# Replacements in a minibinder against a GNAT family N-acetyltransferase

The target is a GNAT family N-acetyltransferase from Rhodobacterales.

Target sequence: MIDIREADPTSDVLRPVVEAHFAHSESAGPAESNHTMSAESLAGPGIRFCAIYDGKQALGCGALKALPDGTAEVKSVHILAQARGRGLARVMMIHLAELARAEGVEALVLETGAEHLPEYDAARKLYEALGYSYCGPIFGYSDDPNSAFMRLALEPHA

Starting binder sequence: MESIKEIVKEYLDKFKNMTLDEFIQFLKDFMKSNGAEISDSDEARIRALAKAGDDDEDESDFYQYEFQLYLRRLMR

Predicted complex (target, then binder):
């Protein structure tokens, strides 16, 4: 049974997931454009780090980083290779949107690899299908030819 | 929390074989039996999110998550 909840990215249980995410991001594009957060940074202030589980086994992660403009950045979404093919990245993205909506966040934003980086094709297609639109650089980022930025407006809860 | 897990557990095998239309009808029937309704906007949301999945992917984990979401709203 699938369960998604906030988790400690520095814990022993989450270490394999965070390490797998970090190792994957290092192999996936130019190093100077890699914006992947360390486990310590994911435990930092303004971060909501979540893990997705099947029973007691952590299968993936994702995080929200609060931004000063009332948006939140989706970061560090990663599903372990052995858990692929179940749509769990989609489930994590849905959860992060519900979490952000419950907190009154105006929009979700994210940075991903630009079109010339085929390693990010699947991620970009997922975000497009979830309703994200392309936008200019988000808070804290410069205009980078290796980056694409996307935004999803959230309706506030009544 | 344990009651949500127990309820979802009862339907896990059924979710493995449901189409999207069957899942939406299941969710409507379940919520109605418990004094709630799924709005047209709820249904539209679930259908839009289902389109984000690959045709070859197992949808049962998506159905589990969506069912948990509506159960939490019901049991608040």
């Amino acid at each position: 049974m699938i369960d998604i909840r906030e988790a400690d990215p520095t814990s022993d249980v989450l270490r394999p997931v965070v390490e797998a995410h970090f190792a994957h991001s290092e192999s996936a594009g130019p190093a100077e454009s890699n914006h992947t957060m360390s486990a310590e940074s994911l435990a930092g202030p303004g971060i909501r780090f979540c893990a997705i589980y099947d029973g007691k086994q952590a299968l993936g992660c994702g995080a929200l980083k609060a931004l000063p403009d009332g948006t939140a950045e989706v970061k560090s979404v990663h599903i372990l290779a052995q858990a692929r093919g179940r749509g769990l990245a989609r489930v994590m993205m849905i959860h992060l949107a519900e979490l952000a909506r419950a907190e009154g966040v105006e929009a979700l934003v994210l940075e991903t690899g630009a079109e010339h980086l085929p390693e990010y094709d699947a991620a970009r297609k997922l975000y497009e299908a979830l309703g994200y639109s392309y936008c200019g650089p988000i808070f804290g980022y410069s205009d980078d030819p290796n980056s694409a930025f996307m935004r999803l407006a959230l309706e506030p809860h009544a | 929390m344990e009651s949500i897990k127990e309820i979802v557990k009862e339907y896990l095998d059924k979710f493995k074989n449901m189409t999207l239309d069957e899942f939406i009808q299941f969710l409507k029937d379940f919520m109605k039996s418990n004094g709630a309704e799924i709005s047209d906007s709820d249904e539209a949301r679930i259908r839009a999110l289902a389109k984000a999945g690959d045709d070859d992917e197992d949808e049962s984990d998506f159905y589990q998550y969506e069912f948990q979401l509506y159960l939490r709203r019901l049991m608040r």

Nothing here rests on measurement: every structure and every effect on binding is predicted.

## Trial 1: K5Q/D61A

Engineered into the starting design, K5Q/D61A is predicted to tighten binding. In binder helix 1, Q5 lies against target M1 as K5 did. In helix 4, D61 contacts target I2 and L88 and forms a salt bridge with R86, whereas A61 only grazes these and V91. Binder Q64 gains packing against target I2. Removing a charge from beside hydrophobic side chains may outweigh the lost salt bridge, though neither replacement is tested alone. This variant becomes the incumbent.

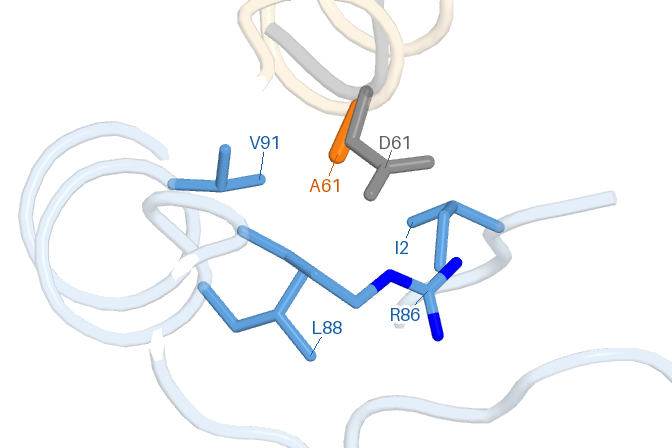
D61A near target I2, R86, L88 and V91, with the old side chain gray, the new one orange and target residues blue. Dashes in these pictures mark polar contacts in a single prediction; the text follows the consensus of the predictions, so the two can differ.

## Trial 2: Y65D

Y65D appears to impair predicted binding severely. Y65, in binder helix 4, rests against target I4, V91, I94 and H95 and hydrogen-bonds to H95. With aspartate, the binder cannot be placed reliably. A short, charged side chain probably cannot cover this largely hydrophobic patch.

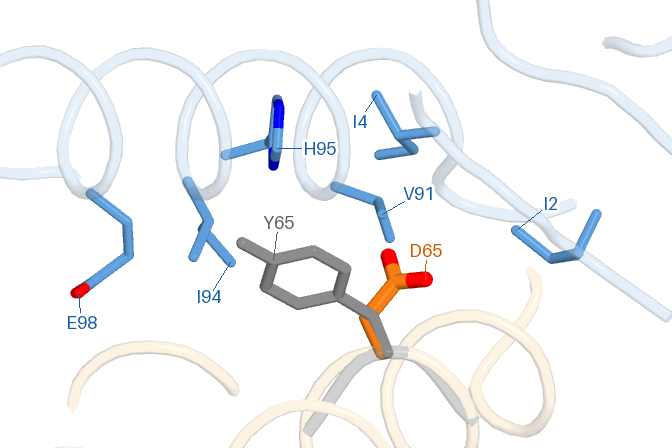
Y65D laid onto the incumbent's pose, with target I2, I4, V91, I94, H95 and E98.

## Trial 3: E59W/A61W

Quick pass on E59W/A61W: it seems to hurt modelled binding. In binder helix 4, W59 trades a salt bridge with target R90 for packing against it, and W61 reaches target I2, D54, R86 and L88. Binder loop residues E57 and D58 lose their contacts with target G85, and E57 turns to target R86 and R90. The added bulk may displace the loop, but neither tryptophan can be singled out.

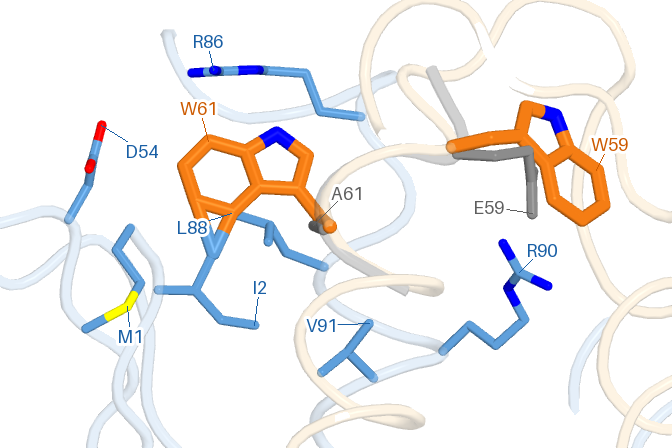
E59W/A61W with target M1, I2, D54, R86, L88, R90 and V91.

## Trial 4: A52L

For predicted binding, A52L is detrimental. In binder helix 3, leucine meets the same target residues as alanine (R90, A129 and L130), while the salt bridge from binder R45 to target E98 disappears. The site may be too snug for leucine, although its unchanged contacts do not establish this.

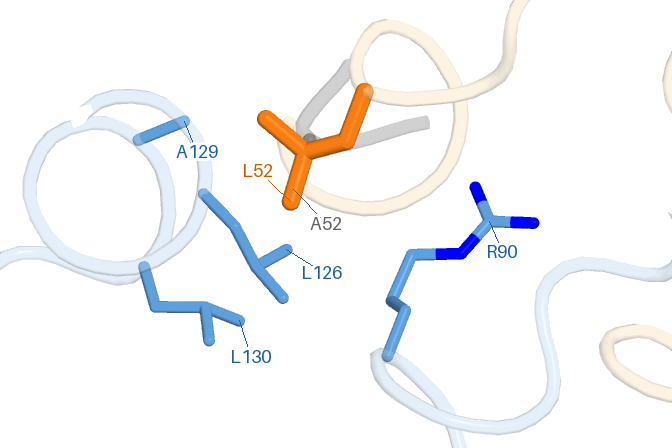
A52L with target R90, L126, A129 and L130.

## Trial 5: L49M

The L49M variant is expected to keep the incumbent's affinity. In binder helix 3, methionine retains the backbone hydrogen bond to target R90 and the packing against I94, and also reaches L130. Binder A50 loses its backbone hydrogen bond to target R90, so gain and loss may cancel. The incumbent keeps L49.

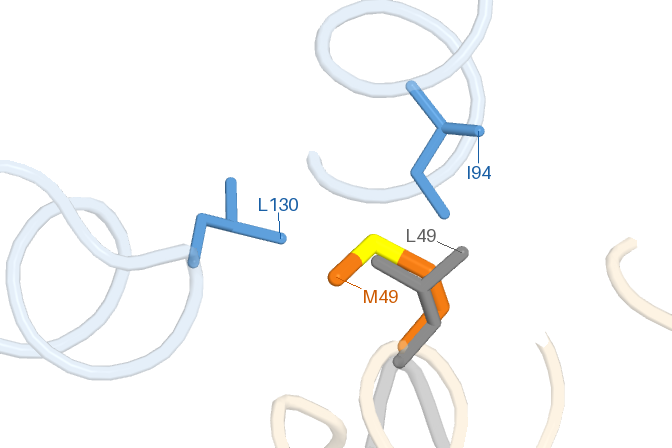
L49M with target I94 and L130.

## Trial 6: E59Q

The computed effect of E59Q on binding is neutral. The salt bridge to target R90 becomes a hydrogen bond, suggesting that an uncharged polar partner serves this arginine about as well. The replacement is not carried forward.

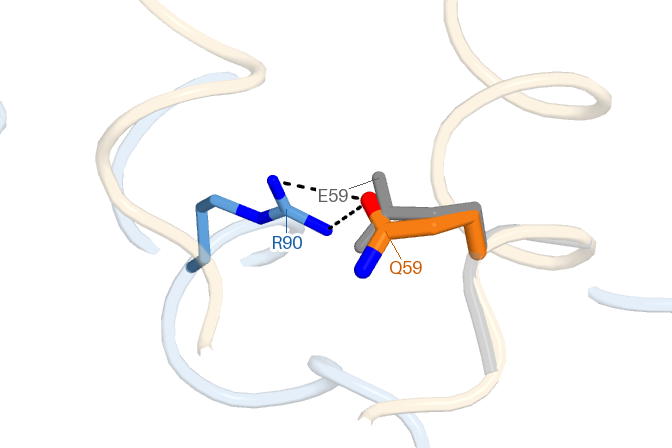
E59Q beside target R90.

## Trial 7: N17V

Introduced into the incumbent, N17V is predicted to preserve binding. Neither residue at this helix 1 position makes lasting contact with the target. The hydrogen bond from binder Q68 to the backbone of target I2 is lost at no evident cost. The incumbent stands.

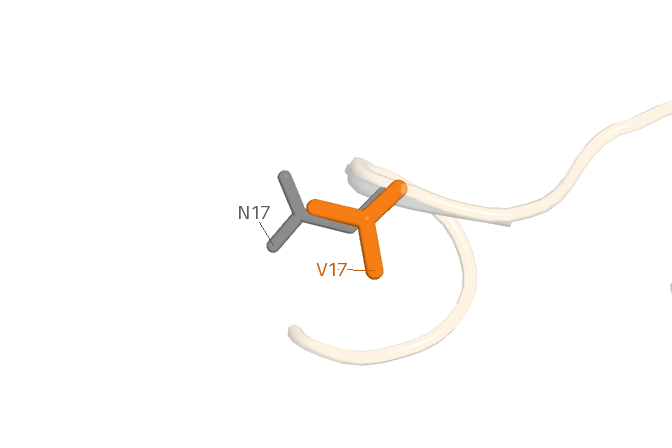
N17V, with no target residue near enough to draw.

## Trial 8: F62E

F62E appears to weaken modelled binding greatly. F62, in binder helix 4, lies against target R90 and I94, and the glutamate variant has no dependable bound arrangement. The ring probably shields I94 and the aliphatic stem of R90, a role that suits a carboxylate poorly despite the nearby positive charge.

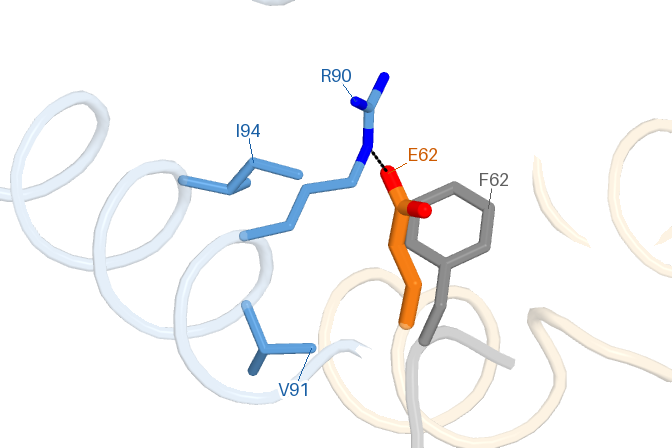
F62E with target R90, V91 and I94.

## Trial 9: Q5N/E59D

A quick look at Q5N/E59D: it seems binding-neutral in the prediction. Both shorter side chains keep their roles, N5 against target M1 and D59 in a salt bridge with target R90. Binder K9 gains contact with target M1, while binder Q68 loses its hydrogen bond. Neither replacement is kept.

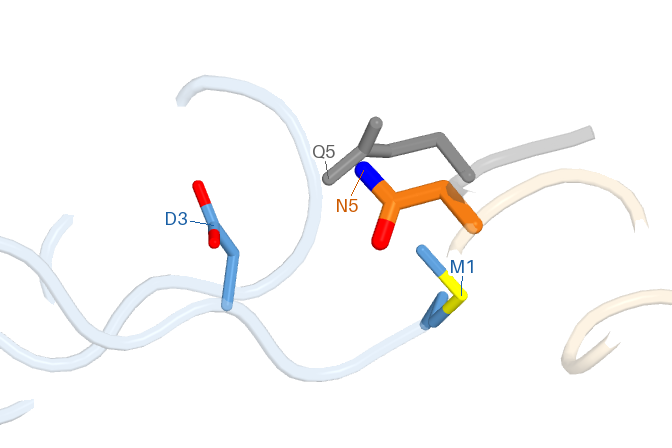
Q5N with target M1 and D3.

## Trial 10: F62W/Y65T

For computed binding, F62W/Y65T is strongly detrimental. W62 keeps contact with target R90 but loses I94, and T65 keeps target V91 and I94 but loses I4 and H95. Binder L49 also leaves target I94 for A129 and L130, and binder R45 and A50 lose their polar contacts. Poorer coverage around target I94 is a plausible cause, though the blame cannot be apportioned.

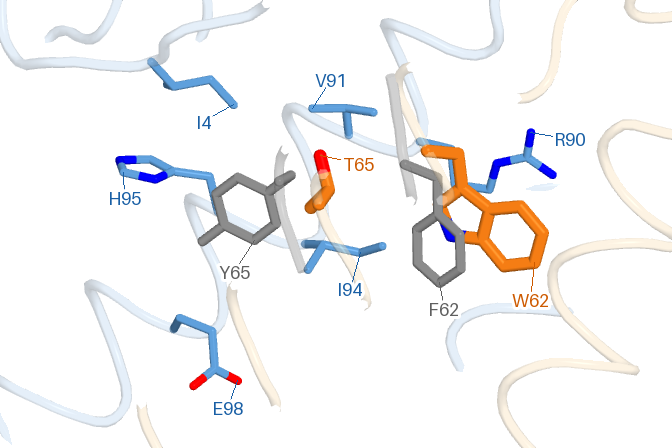
F62W/Y65T with target I4, R90, V91, I94, H95 and E98.

## Trial 11: L49V/E57V

The L49V/E57V variant is expected to lose affinity. V49 keeps leucine's contacts and adds packing against target R90 and L130, while V57 in the binder loop only brushes target G85. Binder A52 loses target A129 and L130, and binder R45 its salt bridge, although binder K9 and R73 reach target M1 and H157, respectively. The β-branched V49 may reseat helix 3, but its effect is not isolated.

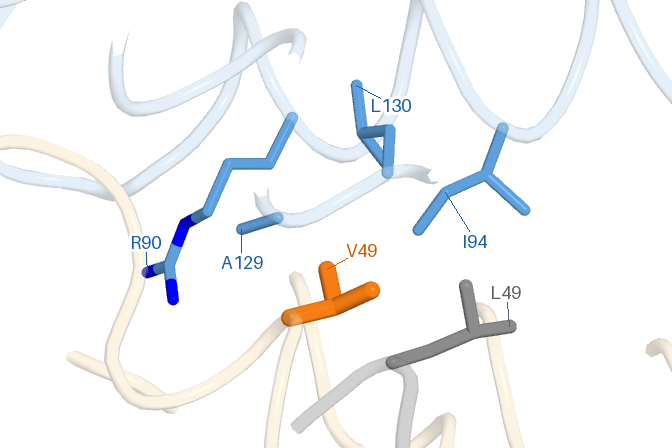
L49V with target R90, I94, A129 and L130.

## Trial 12: Y65E

The predicted effect of Y65E on binding is highly unfavorable. Glutamate still touches target V91 and I94 but gives up I4 and H95, including the hydrogen bond. Binder R45 and Q68 lose their polar contacts too. Together with the aspartate and threonine variants, this suggests that the patch needs tyrosine's reach and broad ring.

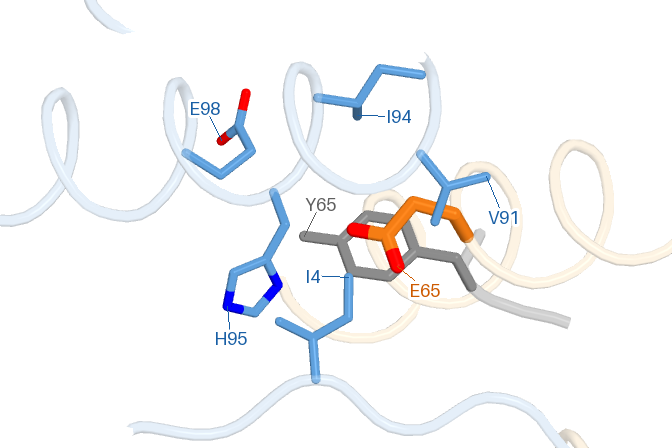
Y65E with target I4, V91, I94, H95 and E98.

## Trial 13: A52S

Built into the incumbent, A52S is predicted to loosen binding. Serine stays against target A129 and L130 but loses R90. Since leucine also fares worse, the site seems to prefer a side chain that is both small and nonpolar.

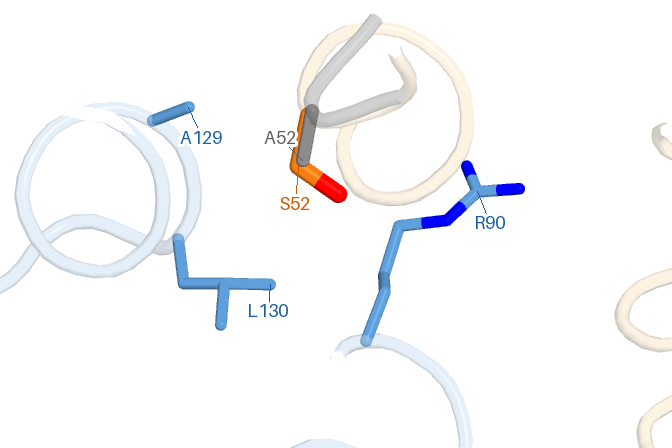
A52S with target R90, A129 and L130.

## Trial 14: E57L

E57L appears to have no effect on computed binding. Leucine only skims target G85, against which glutamate rests. Binder D56 gains contact with target G87, and binder L49 loses its backbone hydrogen bond to target R90. This loop side chain seems to contribute little, and the incumbent keeps E57.

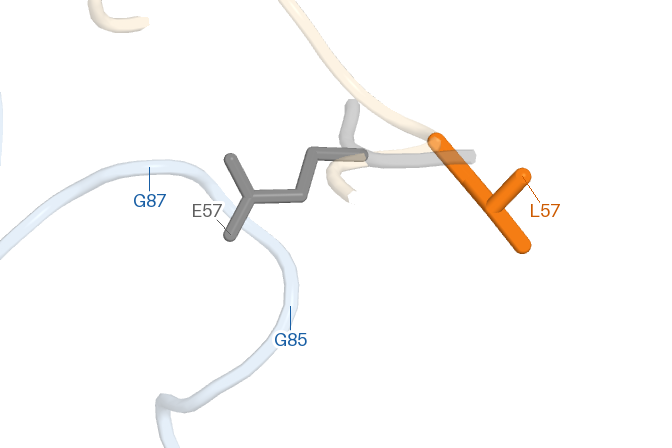
E57L with target G85 and G87.

## Trial 15: Q64F

Quick pass on Q64F: it seems to hurt predicted binding badly. Q64, in binder helix 4, lies against target I2 and hydrogen-bonds to its backbone. Phenylalanine cannot make that bond and settles against target M1 instead. Binder V8 and Q68 lose their contacts, while binder Q5 and K9 gain ones with target D3 and M1, respectively. Losing glutamine's hold on the target strand probably contributes.

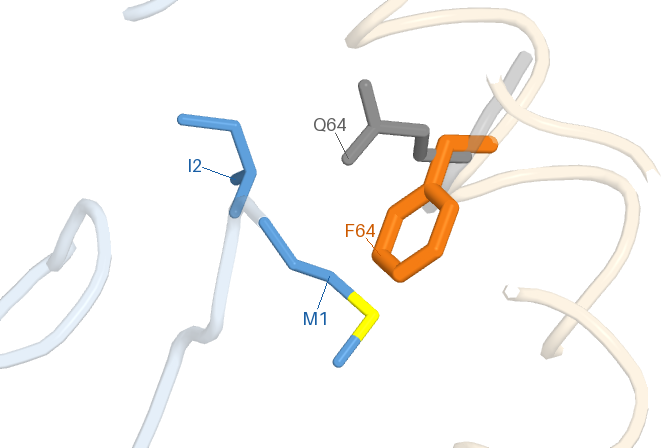
Q64F with target M1 and I2.

## Trial 16: A52R/Q64I

For modelled binding, A52R/Q64I is detrimental. R52 keeps none of alanine's contacts, and I64 only grazes target M1 and I2, without the hydrogen bond. Binder A50, D58 and Q68 also lose hydrogen bonds to the target. The result fits the earlier losses at both positions, though it does not separate them.

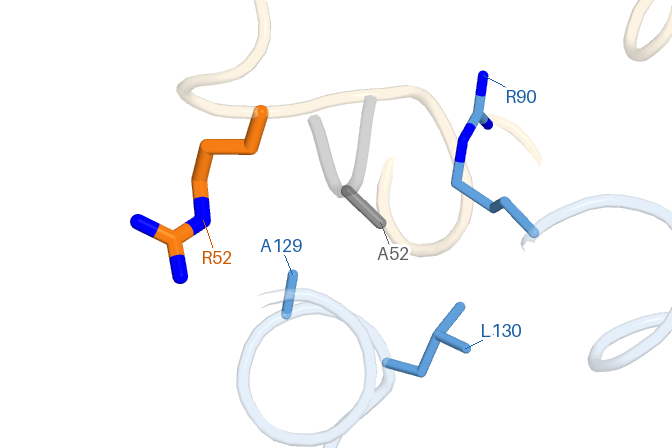
A52R with target R90, A129 and L130.

## Trial 17: Q5N/E57N

The Q5N/E57N variant is expected to match the incumbent's affinity. N5 stays against target M1, joined by binder K9, while N57 lets go of target G85. Binder R45 loses its salt bridge, and binder D58 and Q68 their hydrogen bonds, so those contacts alone are unlikely to explain earlier setbacks. The incumbent is unchanged.

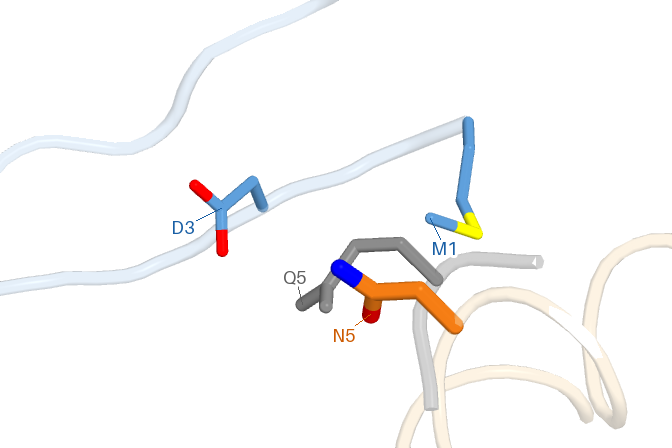
Q5N beside target M1 and D3.

## Trial 18: A48F

The predicted effect of A48F on binding is favorable. A48, in binder helix 3, has no stable contact with the target, whereas phenylalanine reaches target L130 with no contact lost elsewhere. The ring probably extends the hydrophobic interface at its edge. This variant becomes the incumbent.

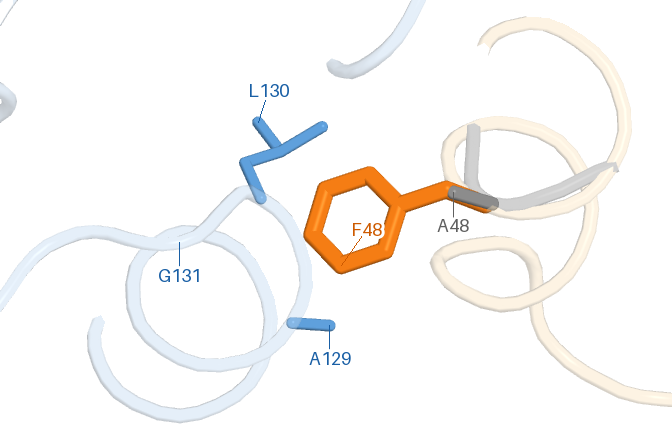
A48F with target A129, L130 and G131.

## Final design: K5Q/A48F/D61A

The best design overall carries K5Q/A48F/D61A. It is predicted to bind far better than the starting design, and its interface is modelled with confidence.

Final binder sequence: MESIQEIVKEYLDKFKNMTLDEFIQFLKDFMKSNGAEISDSDEARIRFLAKAGDDDEDESAFYQYEFQLYLRRLMR

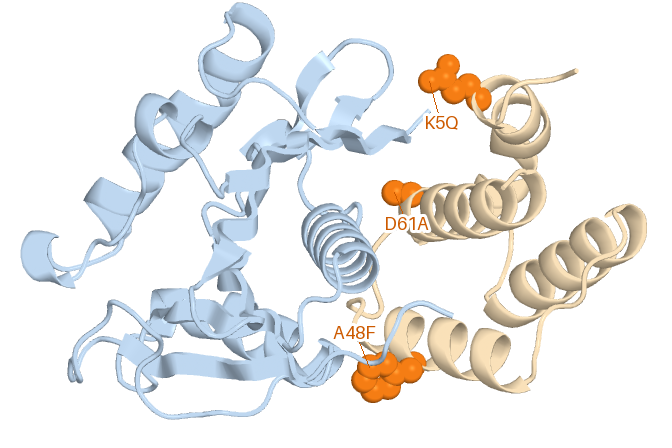
The final complex, with the target pale blue, the binder pale orange and the side chains that differ from the start as orange spheres.

## What this target wants from a binder

The predictions favor aromatic cover over the target surface around V91 and I94, supplied by binder F62 and Y65, with Y65 also hydrogen-bonding to target H95. They favor glutamine at binder position 64 to engage the backbone of target I2. Near target L130, they favor a small nonpolar residue at binder position 52, phenylalanine at 48, and leucine or methionine at 49. Alanine at binder position 61 is favored in combination with Q5.

Binder positions 5, 57 and 59 are more tolerant, with glutamate, aspartate or glutamine at 59 all able to partner target R90. The predictions disfavor acidic residues at binder positions 62 and 65, hydrophobic replacements at 64, and larger or polar residues at 52, as well as the pairs E59W/A61W, F62W/Y65T and L49V/E57V.